Researcher: The target is a peptidoglycan binding-like domain-containing protein from Nostocales: MVASAEITMLTLREGDTDNEGIYYGVTLVQELLVALNELPASALSGNFDETTRQAVMRFQEKVGLNADGIVGPRTWRVLGDVLVSGIDDFLQL

The starting nanobody, numbered sequentially rather than by an antibody scheme, is: QVQLQESGGGLVQAGGSLRLSCAVSGITFSYYPMYWYRQAPGKQRELVAIIIPGGLARYADSAKGRFTISRDNTKNTVYLQMDNLKPEDTAVYYCNAKLGKEEYWGQGTQVTVSS

Modelled complex:
Amino acid sequence: MVASAEITMLTLREGDTDNEGIYYGVTLVQELLVALNELPASALSGNFDETTRQAVMRFQEKVGLNADGIVGPRTWRVLGDVLVSGIDDFLQL
Amino acid sequence: QVQLQESGGGLVQAGGSLRLSCAVSGITFSYYPMYWYRQAPGKQRELVAIIIPGGLARYADSAKGRFTISRDNTKNTVYLQMDNLKPEDTAVYYCNAKLGKEEYWGQGTQVTVSS
């Protein structure tokens, strides 16, 4: 039997912080939202605050997800897709 | 719901210019890398140019120096300016958007370059 392993990102929501022994997933979400112009760089904090929640909701609305402000598996996948799509084709030219 | 609509093709004499446009609806355009492909009769479809979010562009060797891809995120439109056209540029030109596993194509616009 061959076990299938998938990388599971932590579900993140308002109130989560990177200083609770959880690896820095909040900062990563915030940096991705900055790269998408949904969050100003001044709001990088490592704390999933109301400003971060609203930025996640705006992103979710724009990509057709349920805009609950929670970064679960679907939101993680679409964040990754948006930020890396086209790079391979771009580099091959 | 997602629509990519090309325009601006036509018949032009060698050495001439055309500007292709592709209007996009149904997606958040600013998040998508945008592509122009072309397909000449009897040949495989080939990538001509790409513009990624943020506006950086690259070109196939056959297009470098003659074609310019650009985008206007306020109009949800990507452009291909084609200068110094040659008969070998004759093809159907397709607009394409890709994001992760999502992929959308326009119906194509014919460009015909006469000698």

How does it sit?

Modeller: Every structure and outcome here is a prediction, not a laboratory measurement. The nanobody lies against a largely helical surface. Its CDR1 Tyr31 nestles among target Leu36, Phe59, Lys62, Val63 and Val82, while CDR2 gathers around target Phe90. Binder Tyr35 and Lys98 engage target Asp89.

Researcher: After the R58E mutation, does binding go down?

Modeller: Yes, it is predicted to fall. In CDR2, Arg58 lies against target Phe90 and Leu93 and hydrogen-bonds to the Phe90 backbone. Glutamate cannot donate that bond, which may explain why no reliable pose emerges.

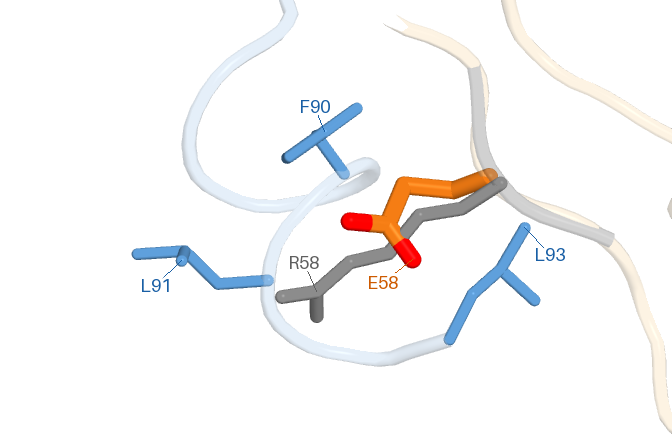
R58E overlaid on the parent's pose near target Phe90, Leu91 and Leu93, with the old side chain gray, the new orange and the target blue. The close-ups each come from a single predicted structure, whose polar contacts are dashed; only those that persist from model to model count as bonds in the text.

Researcher: With L56N and R58M, is binding stronger or weaker?

Modeller: Weaker, as modelled, with an uncertain pose. Both CDR2 residues cover target Phe90 in the parent. Asparagine is less hydrophobic and methionine lacks arginine's hydrogen-bond donors, so either could be responsible.

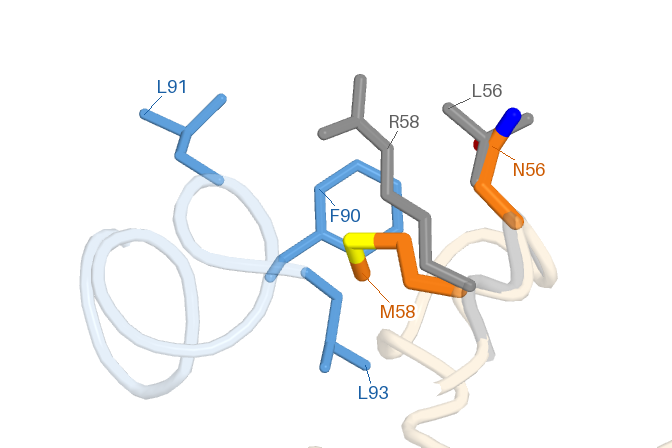
L56N and R58M overlaid on the parent's pose near target Phe90, Leu91 and Leu93.

Researcher: If Y35K and I52V are made, does binding suffer?

Modeller: Yes, it is expected to, and the candidate finds no dependable placement. Tyr35 in CDR1 hydrogen-bonds to target Asp89, and Ile52 in CDR2 touches Phe90. Lysine could pair with the aspartate but lacks the ring, while valine shortens the reach.

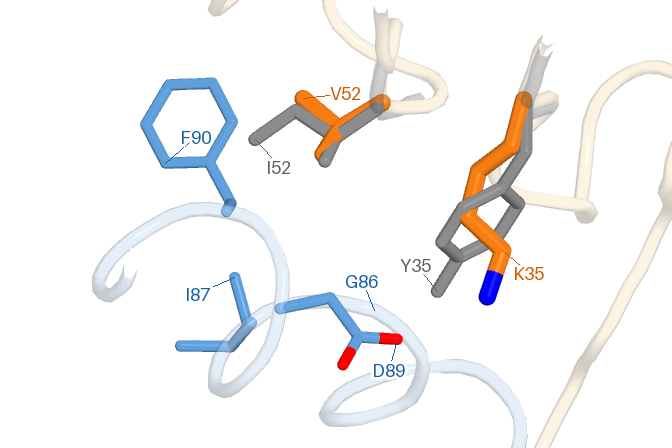
Y35K and I52V overlaid on the parent's pose near target Asp89 and Phe90.

Researcher: Is binding diminished with L99F?

Modeller: No, predicted binding is greatly enhanced. In CDR3, leucine touches target Asp81 and Val82, whereas phenylalanine rests on Val82 and Ser85, perhaps offering a broader face. Binder Ser30 also gains a hydrogen bond to the target's Leu36 backbone. This becomes the parent.

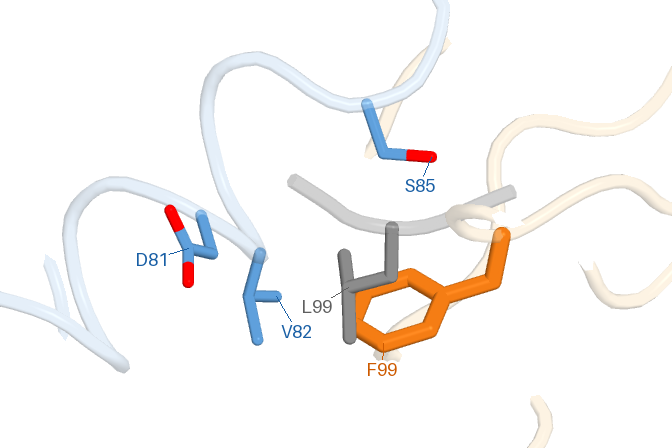
L99F beside target Asp81, Val82 and Ser85.

Researcher: Is the candidate with I50K and R58Y preferred over the parent?

Modeller: No, the parent is predicted to bind far better, and the candidate's pose is unresolved. Ile50 in CDR2 sits against target Gly86, Asp89 and Phe90, where lysine may bury a charge. Tyrosine probably cannot reproduce Arg58's bonds, now to the backbones of both Phe90 and Leu91.

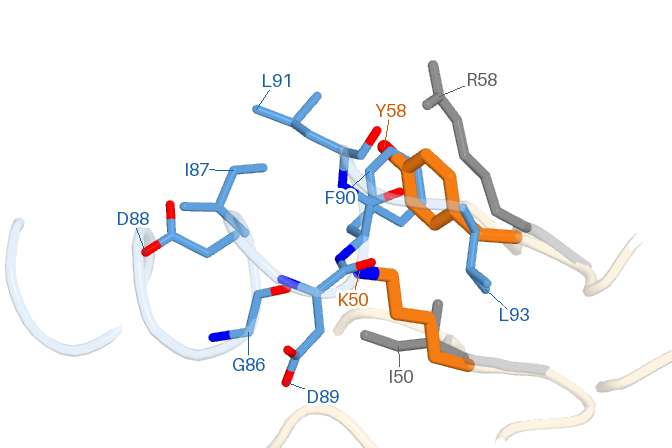
I50K and R58Y overlaid on the parent's pose near target Gly86, Asp89, Phe90 and Leu93.

Researcher: Which way does binding move with P33T and Y59W?

Modeller: It stays about flat in the prediction, so the parent stands. In CDR1, Pro33 touches target Ser85 and Gly86; threonine keeps only Gly86. Either ring at CDR2 position 59 just grazes Leu93. Binder Tyr31 loses target Val82 and Phe99 loses Ser85, apparently at little cost.

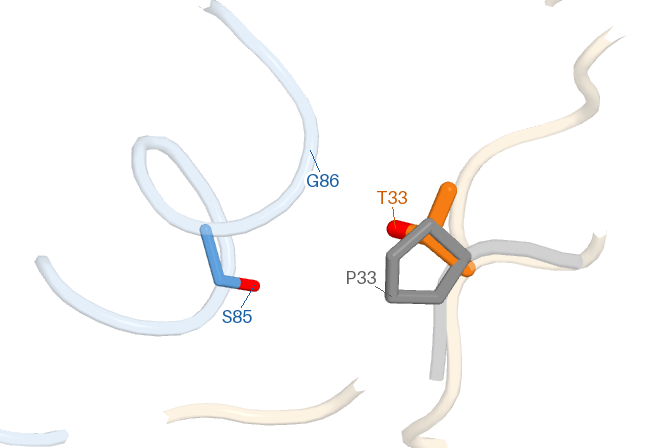
P33T beside target Ser85 and Gly86.

Researcher: After G54W and R58Y, does binding go down?

Modeller: Yes, computed binding drops steeply, without a trustworthy pose. Gly54 in CDR2 makes a backbone-to-backbone hydrogen bond with target Ala35. Tryptophan might crowd that spot, but losing Arg58 could be enough alone.

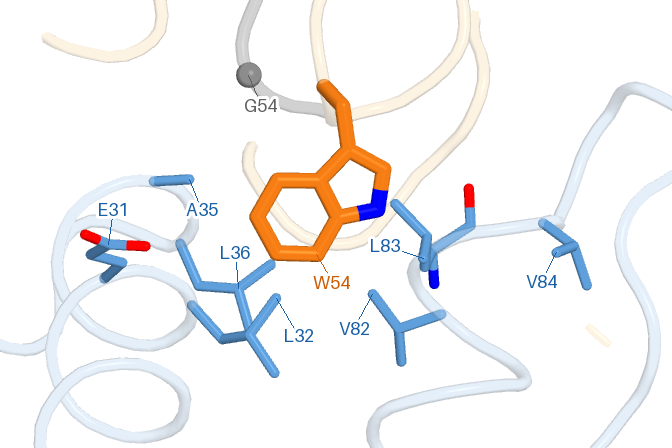
G54W near target Ala35, Leu36 and Leu83.

Researcher: Is binding stronger or weaker with Y31L?

Modeller: Much weaker, by prediction, and the pose becomes uncertain. Tyr31 fills the pocket around target Leu36, Phe59 and Val63 and hydrogen-bonds to Glu38. Leucine has neither ring nor hydroxyl, suggesting that hydrophobicity alone is insufficient.

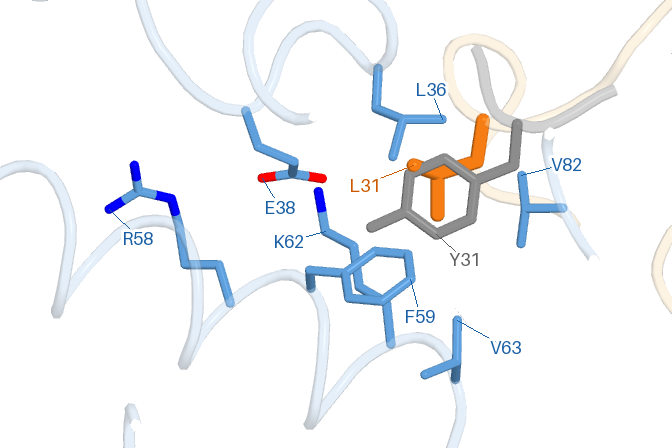
Y31L near target Leu36, Glu38, Phe59, Lys62, Val63 and Val82.

Researcher: Would binding suffer with P33E and L56N?

Modeller: Yes, severely in the model, with no convincing pose. Glutamate would press a charge against target Ser85 and Gly86, where proline fits compactly, and asparagine removes Leu56's nonpolar cover from Phe90. The two effects cannot be separated.

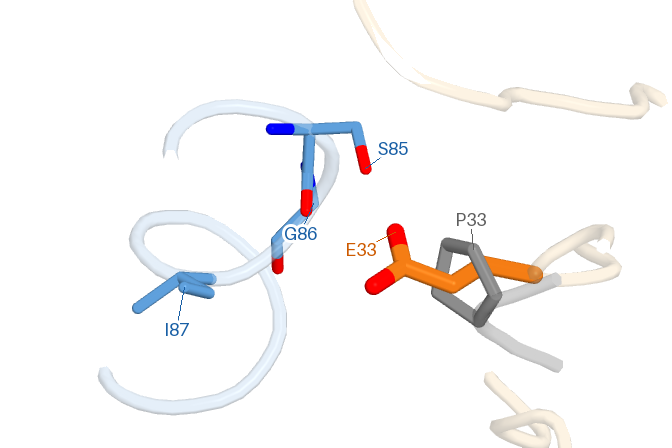
P33E near target Ser85, Gly86 and Ile87.

Researcher: Does G54L diminish binding?

Modeller: No, it is predicted to enhance it greatly. The residue's backbone hydrogen bond switches from target Ala35 to Leu83, and the new side chain leans on Leu83, plausibly burying hydrophobic surface that glycine cannot. The mutation is carried forward.

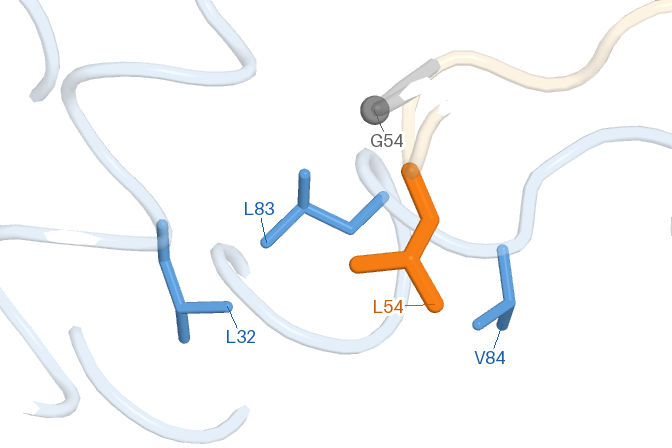
G54L near target Leu32, Leu83 and Val84, with the parent overlaid on the new pose.

Researcher: Is the candidate with S30F and L54E preferred?

Modeller: No, predicted binding strongly favors the parent, and the candidate has no clear placement. Phenylalanine lacks the hydroxyl with which CDR1 Ser30 can bond to the target's Leu36 backbone. Glutamate would set a charge against nonpolar Leu83. Either may contribute.

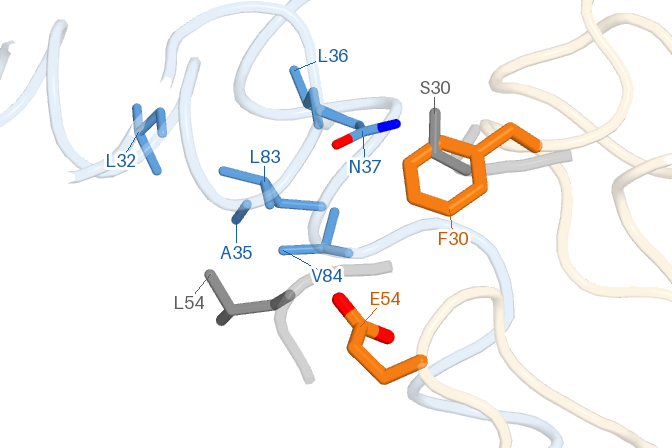
S30F and L54E near target Leu36 and Leu83.

Researcher: Which way does A57T move binding?

Modeller: Hardly at all, as computed, so the parent stays. Alanine and threonine at this CDR2 position both merely brush target Phe90.

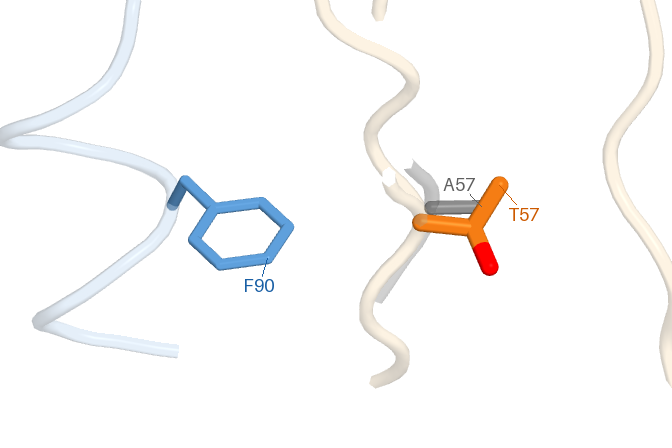
A57T beside target Phe90.

Researcher: After Y59A and F99Y, does binding go down?

Modeller: No, predicted binding goes up, and this becomes the parent. Ala59 grazes target Leu93 as tyrosine does, and Tyr99 keeps Ser85 but leaves Val82. Binder Arg58 regains its bond to the Phe90 backbone, while Ile52 loses Phe90 and Lys98 loses its salt bridge to Asp89. These contacts do not clearly explain the gain or single out either mutation.

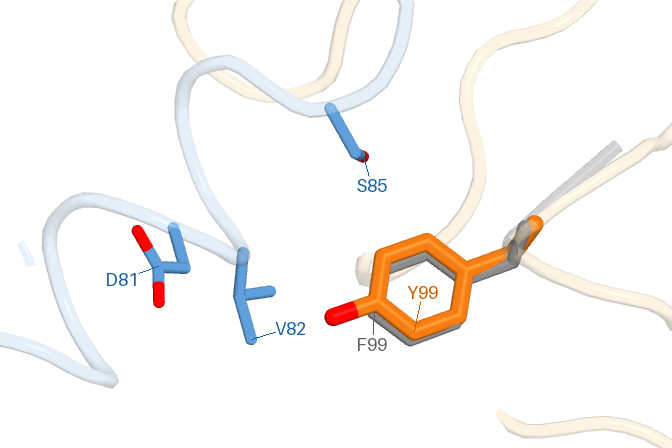
F99Y beside target Asp81, Val82 and Ser85.

Researcher: With A57E, is binding stronger or weaker?

Modeller: Neither; it is modelled as about equal, so Ala57 stays. Glutamate also only skims target Phe90, and its charge probably remains in solvent.

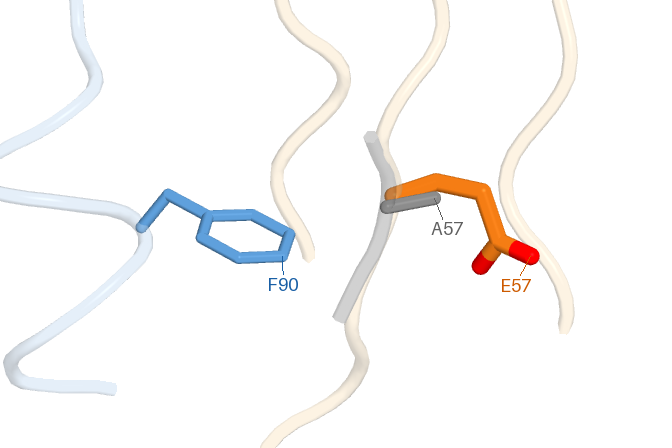
A57E beside target Phe90.

Researcher: If P53F is made, does binding suffer?

Modeller: Yes, heavily, by prediction. Pro53 in CDR2 fits against target Val82 and Leu83, while phenylalanine touches Ala35, Leu36 and Leu83. Binder Thr28 gains target Lys62, and Ile52 gains Ile87 and Phe90. However, Ser30 loses its packing on Leu36, Tyr31 loses Val82, and Leu54 loses its backbone bond. The larger ring seems to unseat its neighbors.

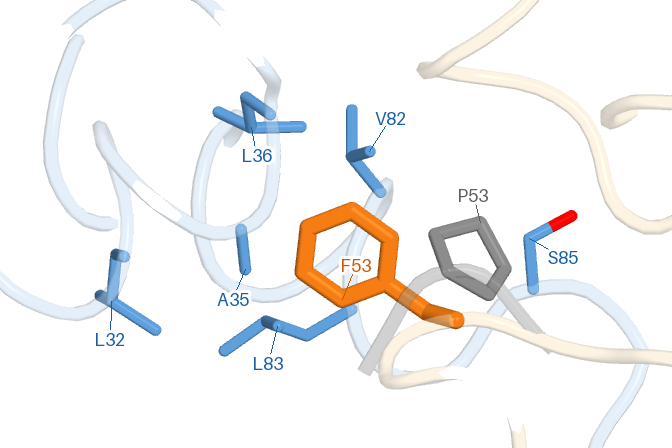
P53F near target Ala35, Leu36, Val82 and Leu83.

Researcher: Is binding diminished with T28A and I52V?

Modeller: Yes, predicted binding falls. Alanine loses CDR1 Thr28's faint contact with target Lys62. Valine touches Gly86 as isoleucine does, but binder Pro53 slips off Val82. Trimming may loosen the fit, though the cause is unclear.

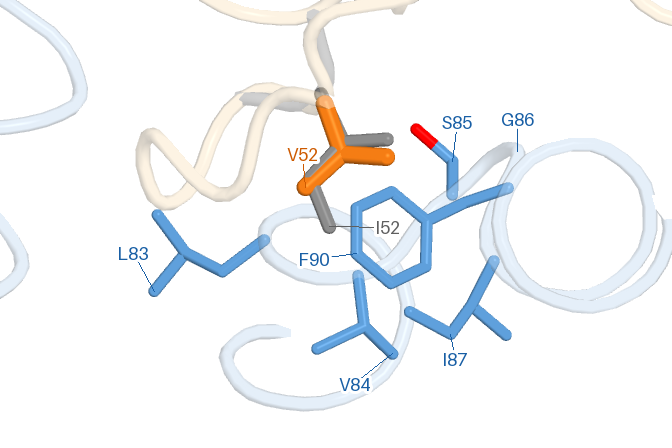
I52V near target Gly86, Ile87 and Phe90.

Researcher: Which design comes out best overall?

Modeller: The one carrying G54L, Y59A and L99Y, which has a confident modelled interface and is predicted to bind far better than the start: QVQLQESGGGLVQAGGSLRLSCAVSGITFSYYPMYWYRQAPGKQRELVAIIIPLGLARAADSAKGRFTISRDNTKNTVYLQMDNLKPEDTAVYYCNAKYGKEEYWGQGTQVTVSS

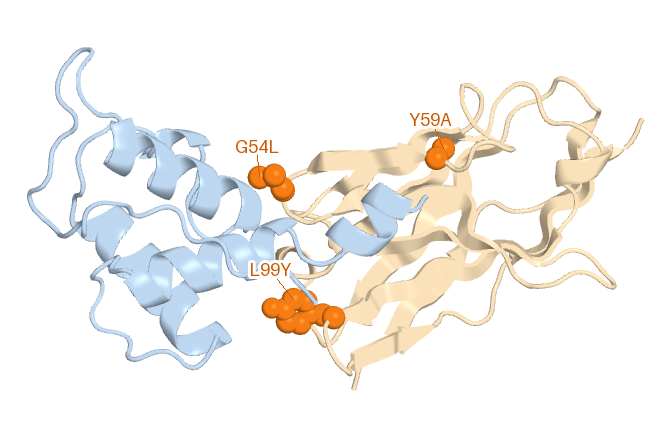
The final complex, with the target pale blue, the binder pale orange and side chains that differ from the start as orange spheres.

Researcher: What does this target want from a binder?

Modeller: The predictions favor tyrosine at binder position 31, filling the pocket and bonding to target Glu38, and a compact proline at 53. The large gains come from leucine at 54, against target Leu83, and an aromatic ring at 99, against Ser85. They also favor Arg58, which combines packing with bonds to the target's backbone.

On evidence from paired mutations only, they favor keeping nonpolar Ile50, Ile52 and Leu56 along the target's Gly86 to Phe90 stretch, and Ser30 and Tyr35 as hydrogen-bonding partners. Binder positions 57 and 59 appear tolerant. The changes to avoid are leucine at 31, bulk at 53, an acid at 58 and, less certainly, charges at the close-fitting positions 33, 50 and 54.